# Reading an Antibody Interface: Substitutions Against a CsbD Family Protein

Target, a CsbD family protein from Actinomycetota: MGFLDRLLGRGKKTAGEMTGDSSMKSEGMHQEQQGMAEDRAETAEGMAQAEREKAAEHQAERDS

Starting antibody Fv, VH and VL, each numbered sequentially from its first residue: VH: QVQLVQSGAEVKKPGSSVKVSCKASGYTESLRLINWVRQAPGQGLEWIGQIIIKDGITNYNAKFQGRVTITVDKSTTTAYMELSSLRSEDTAVYFCAGLARLSSGAIGVYWGQGTTVTVSS VL: DIQMTQSPSSLSASVGDRVTITCKASQDIDDELAWYQQKPGKAPKFLIYYASNLYWGVPDRFSGSGSGTDFTLTISSLQPEDFATYFCQQLYDLPFTFGQGTKLEIK

Folding the sequences together gives this model.
């Protein structure tokens, strides 16, 4: 779900830059960074699941 | 679920303005962002601008800066795009696209059916 | 503005073929690329976001890859309903520019 937060944050950051509103820019940057952190968490969980599946396959090969 | 229904086709004279509506129905509280995109006959897609629904924050493609205004009426769940000082190269199909946060956590992307705007003398 | 260049501009292929369409950005856009399908007279349909993530409901014969400046959309086994024009769009920096499109015609 980080995709939407990245886009919303990016839009707010850009609008803050264009209007000289530093509070809006900072809010946008934080939301953008929040979205990127959510994406990294999702990617890490996907990679961890793949490693667990790979380890199970290797264990099965040794046992057989 | 969200449906986006746009206003009907328009024929306009150069120098005039057009205001295209994009009415949302269904689970409209899920909508977060409305983008506007256009497509000239036989051409590709062009991003016009966006509105962040919560705050009313807008960004416009500099190509249209000064001629375009995007708004949302939350009471009617309708977005608007108004383009002024029309010229023949503004002839295009105009689309609204809504991005939503679904209850599942997934993104929802919904498109209006398009509005043909013809600018001719 | 970030320019997005697609190739080829058009191609013809047969049902069952593997088709690859490319998109090149004028600068590094990380993975901030989306793919769309558009049929004549219709609004675009969202296919892929973050270069490689399939939008829900999109058939898994569609896949995307790439990062930085070079991106690909692949259709592993072309179906008759895949006749369309395909667009990439960068979502890295405003304005969110599109590629010029690739028209896929089915023989």
């Amino acid at each position: 779900m980080g995709f939407l937060d990245r886009l919303l944050g990016r839009g707010k950051k850009t609008a803050g830059e264009m209007t000289g509103d530093s509070s809006m820019k900072s809010e946008g940057m934080h939301q953008e960074q929040q979205g990127m952190a959510e994406d990294r968490a999702e990617t890490a969980e996907g990679m961890a699941q793949a490693e667990r599946e790979k380890a199970a396959e290797h264990q099965a090969e040794r046992d057989s | 679920q969200v449906q986006l229904v746009q206003s009907g086709a328009e024929v306009k004279k150069p120098g005039s303005s057009v205001k295209v509506s994009c009415k949302a129905s269904g689970y409209t509280e899920s909508l977060r962002l409305i983008n506007w995109v256009r497509q000239a006959p036989g051409q590709g897609l062009e991003w016009i601008g966006q509105i962040i629904i919560k705050d009313g924050i807008t960004n416009y493609n500099a190509k249209f800066q000064g001629r375009v205004t995007i708004t949302v009426d939350k009471s009617t769940t309708t977005a608007y795009m108004e383009l002024s000082s029309l010229r023949s190269e503004d002839t295009a199909v105009y689309f609204c696209a809504g991005l939503a946060r679904l209850s599942s956590g997934a993104i929802g992307v919904y498109w209006g059916q398009g509005t043909t705007v013809t600018v001719s003398s | 503005d970030i320019q997005m260049t697609q190739s080829p501009s058009s191609l013809s292929a047969s049902v069952g073929d593997r088709v690859t369409i490319t998109c090149k950005a004028s600068q590094d856009i990380d993975d901030e690329l989306a793919w769309y399908q558009q049929k004549p007279g219709k609004a675009p349909k969202f296919l892929i976001y973050y270069a490689s993530n399939l939008y829900w409901g999109v058939p898994d014969r569609f896949s995307g890859s790439g990062s930085g400046t070079d991106f690909t959309l692949t259709i592993s086994s072309l179906q008759p309903e895949d006749f369309a024009t395909y667009f990439c769009q960068q979502l890295y920096d405003l304005p969110f520019t599109f590629g010029q499109g690739t028209k896929l015609e089915i023989k």

Every structure and every outcome described here was computed; none of the binding was measured in a laboratory.

## Step 1: VH T58Y, N59M, R101H and G105I

Together, these four substitutions were predicted to impair binding relative to the reference, at this point the starting design, which stayed in place. In CDR-H2, VH N59 had hydrogen-bonded through its side chain to the backbone of target G11 and A15, and T58 had only grazed A15. In CDR-H3, VH R101 had packed on target M1 and L4 and formed a salt bridge with D5, while G105 lay near M1. None of the new side chains could be placed reliably. Weaker charge pairing with D5 may have contributed, since histidine is mostly neutral.

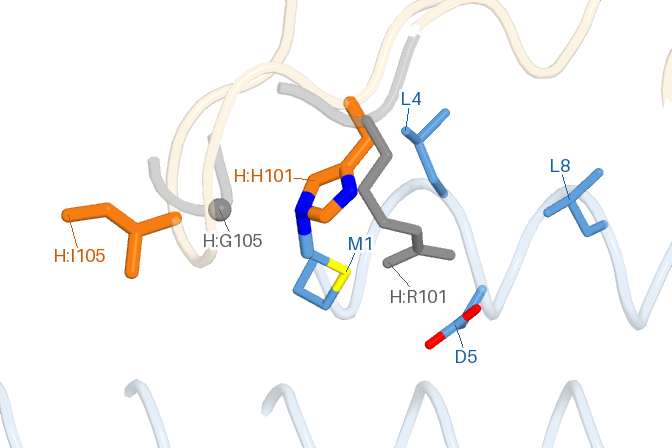
Close-up of VH R101H and G105I, with the old side chains in gray, the new ones in orange and target residues M1, L4, D5 and L8 in blue. The close-ups each come from a single predicted structure, whose polar contacts are dashed; the text follows the consensus of the predictions, so the two can differ.

## Step 2: VH N59W and VL L91I

This pair was predicted to weaken binding by a large margin, so the reference was unchanged. VH N59 had held the backbone of target G11 and A15 and packed on T14. VL L91, in CDR-L3, had packed on target F3 and L7, with its own backbone hydrogen-bonded to R10. The model gave no dependable position for either replacement. Tryptophan is far larger than asparagine, which may have made it hard to fit at VH 59.

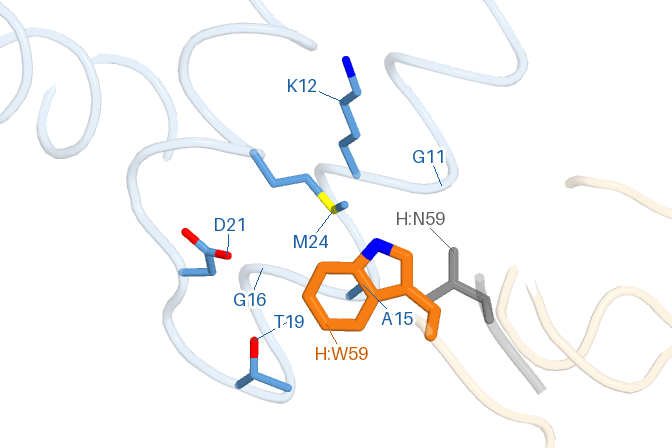
Close-up of VH N59W with target residues G11, K12, A15, G16, T19, D21 and M24.

## Step 3: VH D55Y and R101V

Binding was predicted to be impaired by this pair, and the reference held. VH D55, in CDR-H2, had formed a salt bridge with target K12, and VH R101 had formed one with D5. Neither tyrosine nor valine carries a charge to replace those pairings, a plausible reason for the loss, although the new side chains' positions were uncertain.

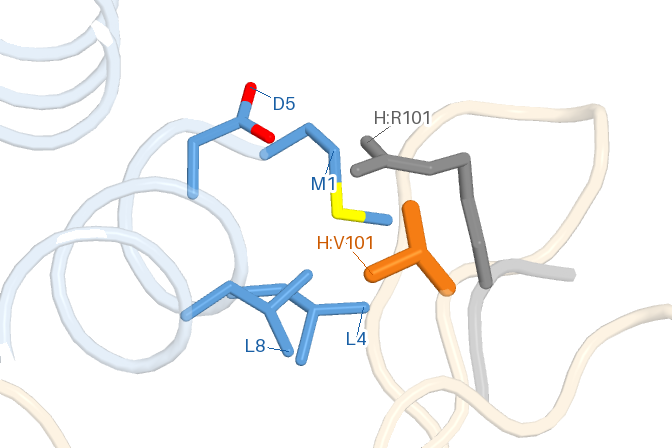
Close-up of VH R101V, laid onto the earlier design's pose, with target residues M1, L4, D5 and L8.

## Step 4: VH I52Y and N59L

The prediction was for much weaker binding, and neither substitution was kept. VH I52, in CDR-H2, had packed on target L8, G11 and K12, beside the hydrogen bonds from N59 to the backbone of G11 and A15. The model could not settle either new residue. Leucine's side chain cannot form hydrogen bonds, so losing those made by N59 is one likely cost.

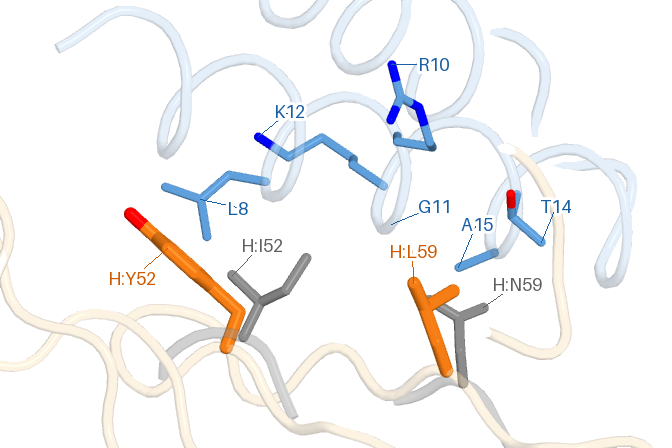
Close-up of VH I52Y and N59L, laid onto the earlier design's pose, with target residues L8, R10, G11, K12, T14 and A15.

## Step 5: VH I57R and VL Y92D

This combination was predicted to impair binding severely, leaving the reference as it was. VH I57, in CDR-H2, had packed on target K12 and M24. VL Y92, in CDR-L3, had hydrogen-bonded to target R10 through its backbone. The replacements had no trustworthy placement. Arginine at VH 57 would bring a positive charge close to the positive K12, which may have been unfavorable.

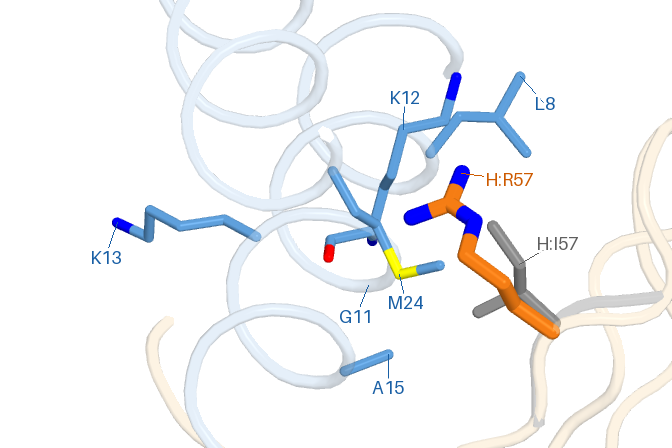
Close-up of VH I57R, laid onto the earlier design's pose, with target residues L8, G11, K12, K13, A15 and M24.

## Step 6: VL E32R and L91F

These two substitutions were predicted to weaken binding, and the reference stood. VL E32, in CDR-L1, had formed salt bridges with target R6 and R10; L91 had packed on F3 and L7. Neither new contact set could be modelled with confidence. Arginine at VL 32 would set like charges against each other, a probable source of trouble.

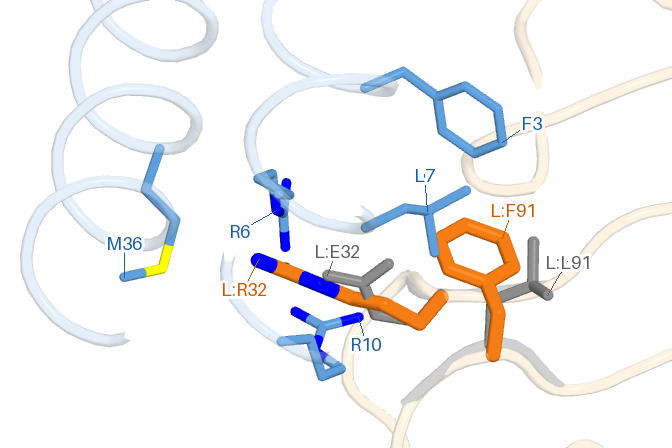
Close-up of VL E32R and L91F, laid onto the earlier design's pose, with target residues F3, R6, L7, R10 and M36.

## Step 7: VH G105F and VL E32K

Here the predicted loss of binding was large, and the reference remained. VH G105 had made only slight contact with target M1, whereas VL E32 had paired with both R6 and R10. The new side chains were not reliably positioned. Lysine, like arginine, would probably repel those two target residues, but the pair does not show how much phenylalanine at VH 105 contributed.

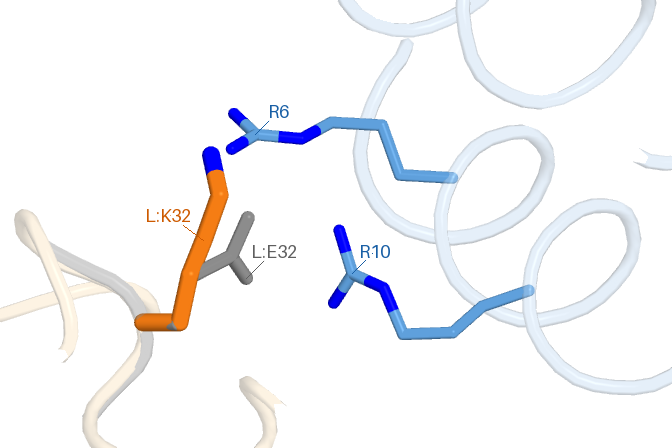
Close-up of VL E32K, laid onto the earlier design's pose, with target residues R6 and R10.

## Step 8: VH N59Y and VL L91M

The pair was predicted to weaken binding greatly, and the reference did not change. It disturbed two established contact points: VH N59 against target G11, T14 and A15, and VL L91 against F3 and L7. No clear new contacts emerged. Tyrosine's much greater bulk may have been poorly accommodated at VH 59, but the two effects cannot be separated.

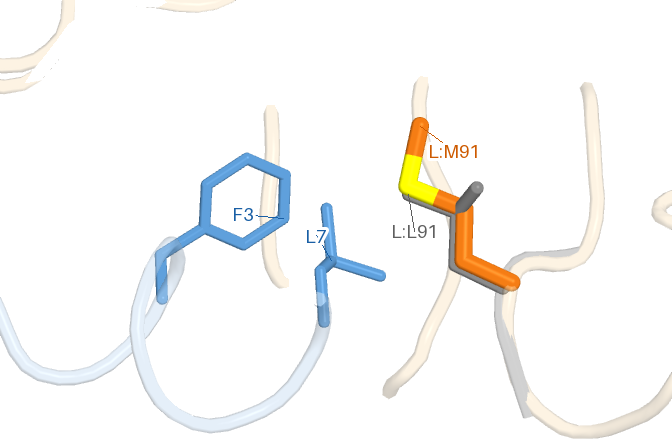
Close-up of VL L91M, laid onto the earlier design's pose, with target residues F3 and L7.

## Step 9: VH T58Y and N59D

Both substitutions fell in CDR-H2, and together they were predicted to impair binding by a wide margin; the reference was retained. VH T58 had touched target A15 only lightly, while N59 had anchored to the backbone of G11 and A15. Aspartate is close to asparagine in size but adds a negative charge, which may not suit this spot. The new poses were too uncertain to test that idea.

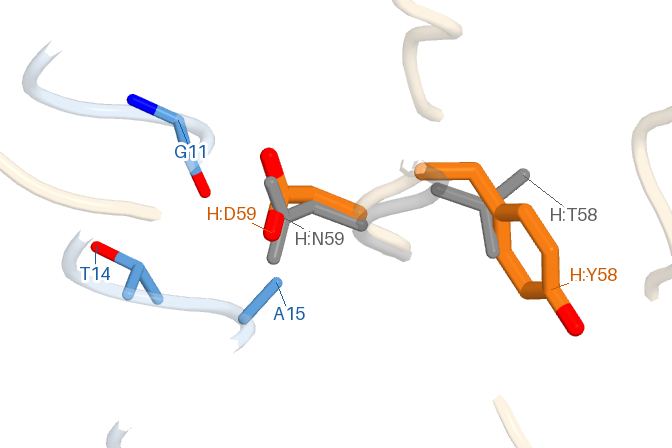
Close-up of VH N59D and T58Y, laid onto the earlier design's pose, with target residues G11, T14 and A15.

## Step 10: VL D31E and Y50L

This pair was predicted to improve binding, and both substitutions were carried forward into a new reference. In CDR-L1, VL E31 kept the salt bridge with target R6 that D31 had made. In CDR-L2, VL Y50 had packed on F3, R6 and D39 and hydrogen-bonded to all three; L50 kept only the packing on F3 and R6. With contacts lost on balance, the modelled interface does not explain the gain.

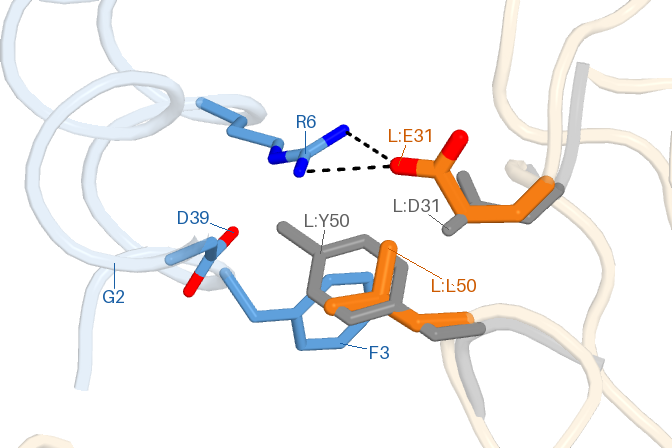
Close-up of VL Y50L and D31E with target residues G2, F3, R6 and D39.

## Step 11: VH L33F and A100F, VL E31L and L50I

The four substitutions together were predicted to weaken binding strongly, so the reference kept its residues. In CDR-H1, VH F33 reached target L4 and L7 as well as L8, the only one L33 had packed on. VH F100, in CDR-H3, still barely met L4. VL L31 lost the salt bridge with R6 and found no stable partner, and I50 packed on F3 but no longer on R6. The lost charge pairing may have outweighed the added packing.

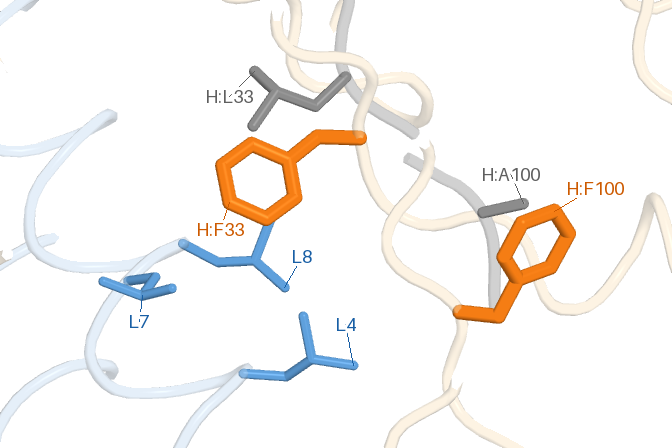
Close-up of VH L33F and A100F with target residues L4, L7 and L8.

## Step 12: VH A106M and VL Y49V

Binding was predicted to be impaired, and the reference was kept. VH M106, in CDR-H3, made no more than the faint contact with target M1 that A106 had made. At VL 49, a framework position, valine still packed on F3 as tyrosine had, and VL F96 gained packing on L7. Valine offers F3 a smaller surface, which might account for part of the loss.

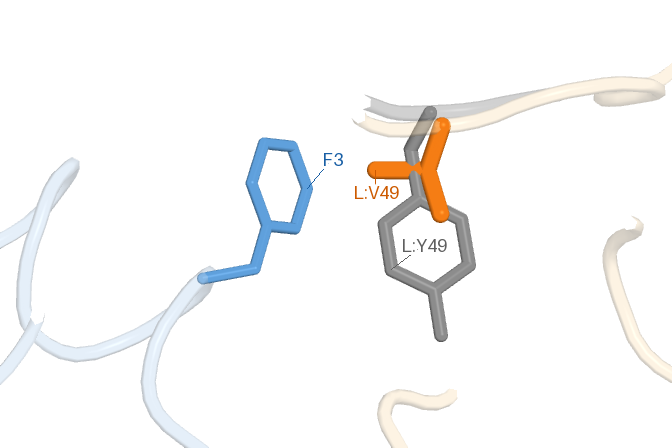
Close-up of VL Y49V with target residue F3.

## Step 13: VH I52L and N59T

These two conservative substitutions were predicted to weaken binding, and neither was adopted. VH L52 kept its packing on target L8 and K12 but lost G11. VH T59 packed on G11, T14 and A15, yet the side-chain hydrogen bonds of N59 to the backbone of G11 and A15 were gone. Their loss is a reasonable suspect, because much of the packing survived.

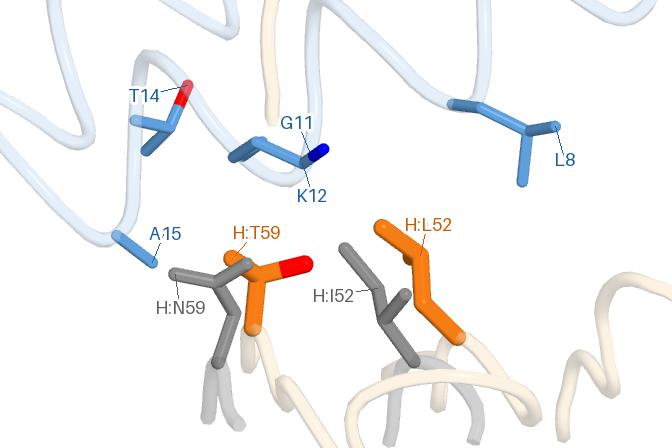
Close-up of VH N59T and I52L with target residues L8, G11, K12, T14 and A15.

## Step 14: VH G105W, VL E31Q, E32W and L50F

This set was predicted to impair binding heavily, and the reference stayed. VL E31 had paired with target R6, E32 with R6 and R10, and L50 had packed on F3 and R6. The model offered no convincing arrangement for any of the four. Glutamine and tryptophan are both uncharged, so the salt bridges could not be kept, which may have mattered.

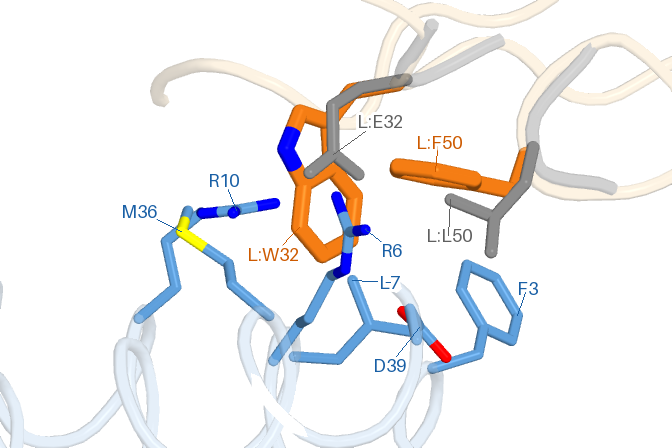
Close-up of VL E32W and L50F, laid onto the earlier design's pose, with target residues F3, R6, L7, R10, M36 and D39.

## Step 15: VH I107V and VL Y92L

The pair was predicted to strengthen binding, and both substitutions joined the reference. In CDR-H3, VH V107 kept the packing on target F3 but lost I107's contact with L4. VL L92 kept the hydrogen bond to R10, which comes from the backbone. The listed contacts give no clear source for the improvement.

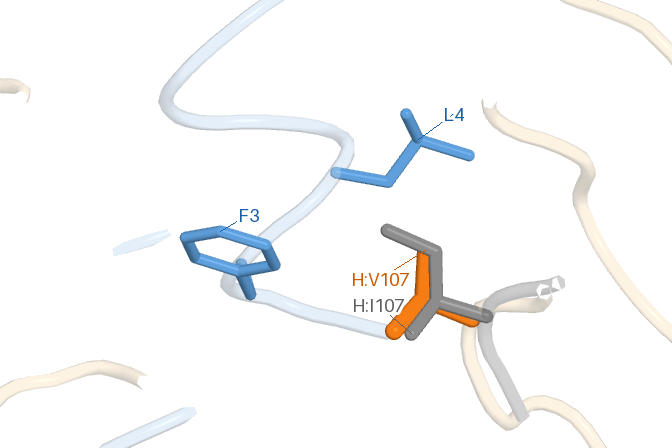
Close-up of VH I107V with target residues F3 and L4.

## Step 16: VH G56D, VL E31W, E32N and Y49K

Together, the four were predicted to improve binding, and all became part of the reference. VL W31 exchanged the salt bridge with target R6 for packing on D39, R40 and T43. VL N32 replaced two salt bridges with a hydrogen bond to R6. VL K49 still packed on F3 and added a salt bridge with E42, a sensible match of opposite charges. VH D56 made no lasting contact.

Nearby, VL D93 gained a salt bridge with R10, L50 shifted its packing from R6 to D39, and the backbone of L91 hydrogen-bonded to R6 instead of R10. VH D55 lost its salt bridge with K12. No single substitution can claim the gain.

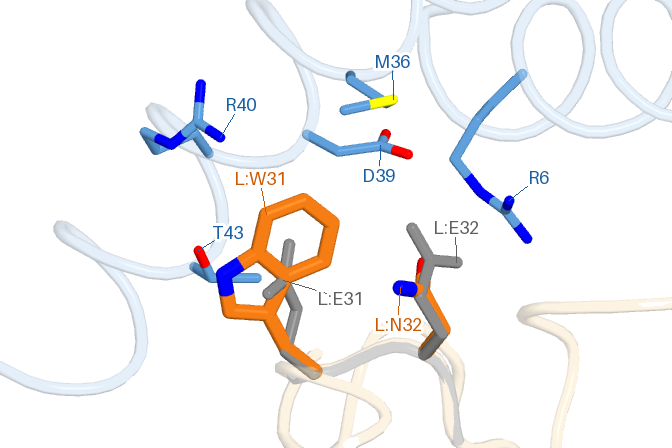
Close-up of VL E32N and E31W, with the old binder laid onto the new pose, and target residues R6, M36, D39, R40 and T43.

## Step 17: VH I57A and L102I, VL W31S and S52D

This group was predicted to weaken binding by a large margin, leaving the reference intact. VH I57 had packed on target K12 and M24, and VL W31 on D39, R40 and T43. VH L102 and VL S52 had no stable target contacts. None of the replacements was placed with confidence. Alanine and serine are much smaller than the residues they replaced, so lost packing is a likely factor.

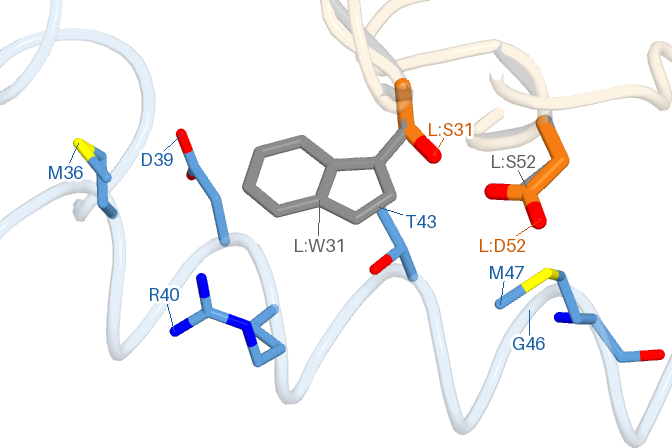
Close-up of VL W31S and S52D, laid onto the earlier design's pose, with target residues M36, D39, R40, T43, G46 and M47.

## The overall best

The best design is the one reached at step 16, predicted to bind far better than the start, with moderate confidence in its modelled interface: VH: QVQLVQSGAEVKKPGSSVKVSCKASGYTESLRLINWVRQAPGQGLEWIGQIIIKDDITNYNAKFQGRVTITVDKSTTTAYMELSSLRSEDTAVYFCAGLARLSSGAVGVYWGQGTTVTVSS VL: DIQMTQSPSSLSASVGDRVTITCKASQDIDWNLAWYQQKPGKAPKFLIKLASNLYWGVPDRFSGSGSGTDFTLTISSLQPEDFATYFCQQLLDLPFTFGQGTKLEIK

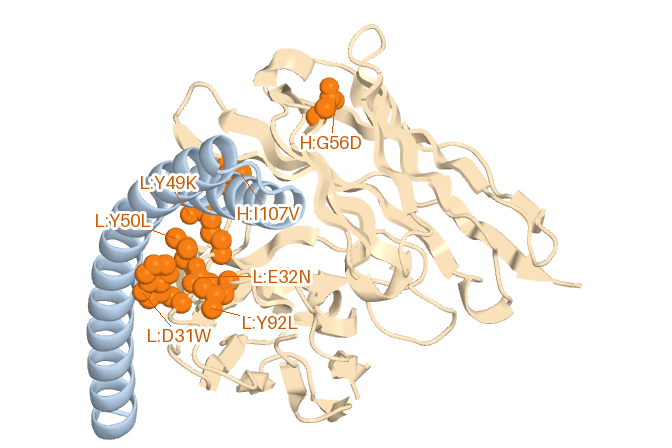
The whole final complex, with the target in pale blue, the binder in pale orange and the side chains that differ from the start as orange spheres.

## What this target wants from a binder

On the VH side, the predictions favor keeping N59, whose side chain holds the backbone of target G11 and A15. Six different replacements all appeared in losing sets, though never alone. They also favor I52 and I57 as hydrophobic packing residues near K12, and R101 as a positive partner for D5. Bulky residues at G105 are best avoided, with the same caution about combined edits.

On the VL side, L91 is favored against target F3 and L7; isoleucine, phenylalanine and methionine all came in losing pairs. Position 32 faces R6 and R10, so positive residues look unwise, while asparagine was accepted in a winning set. Position 31 worked with an acidic residue or with tryptophan, but not, in the sets tried, with leucine, glutamine or serine. At position 50, leucine is favored over isoleucine or phenylalanine, and at 49, lysine can pair with E42.

The broad lesson is to match the target's charges, cover F3, L7 and L8 with hydrophobic side chains, and preserve the hydrogen bonds to the helix backbone. Counting contacts is not enough: two of the improving steps lost contacts that had looked useful.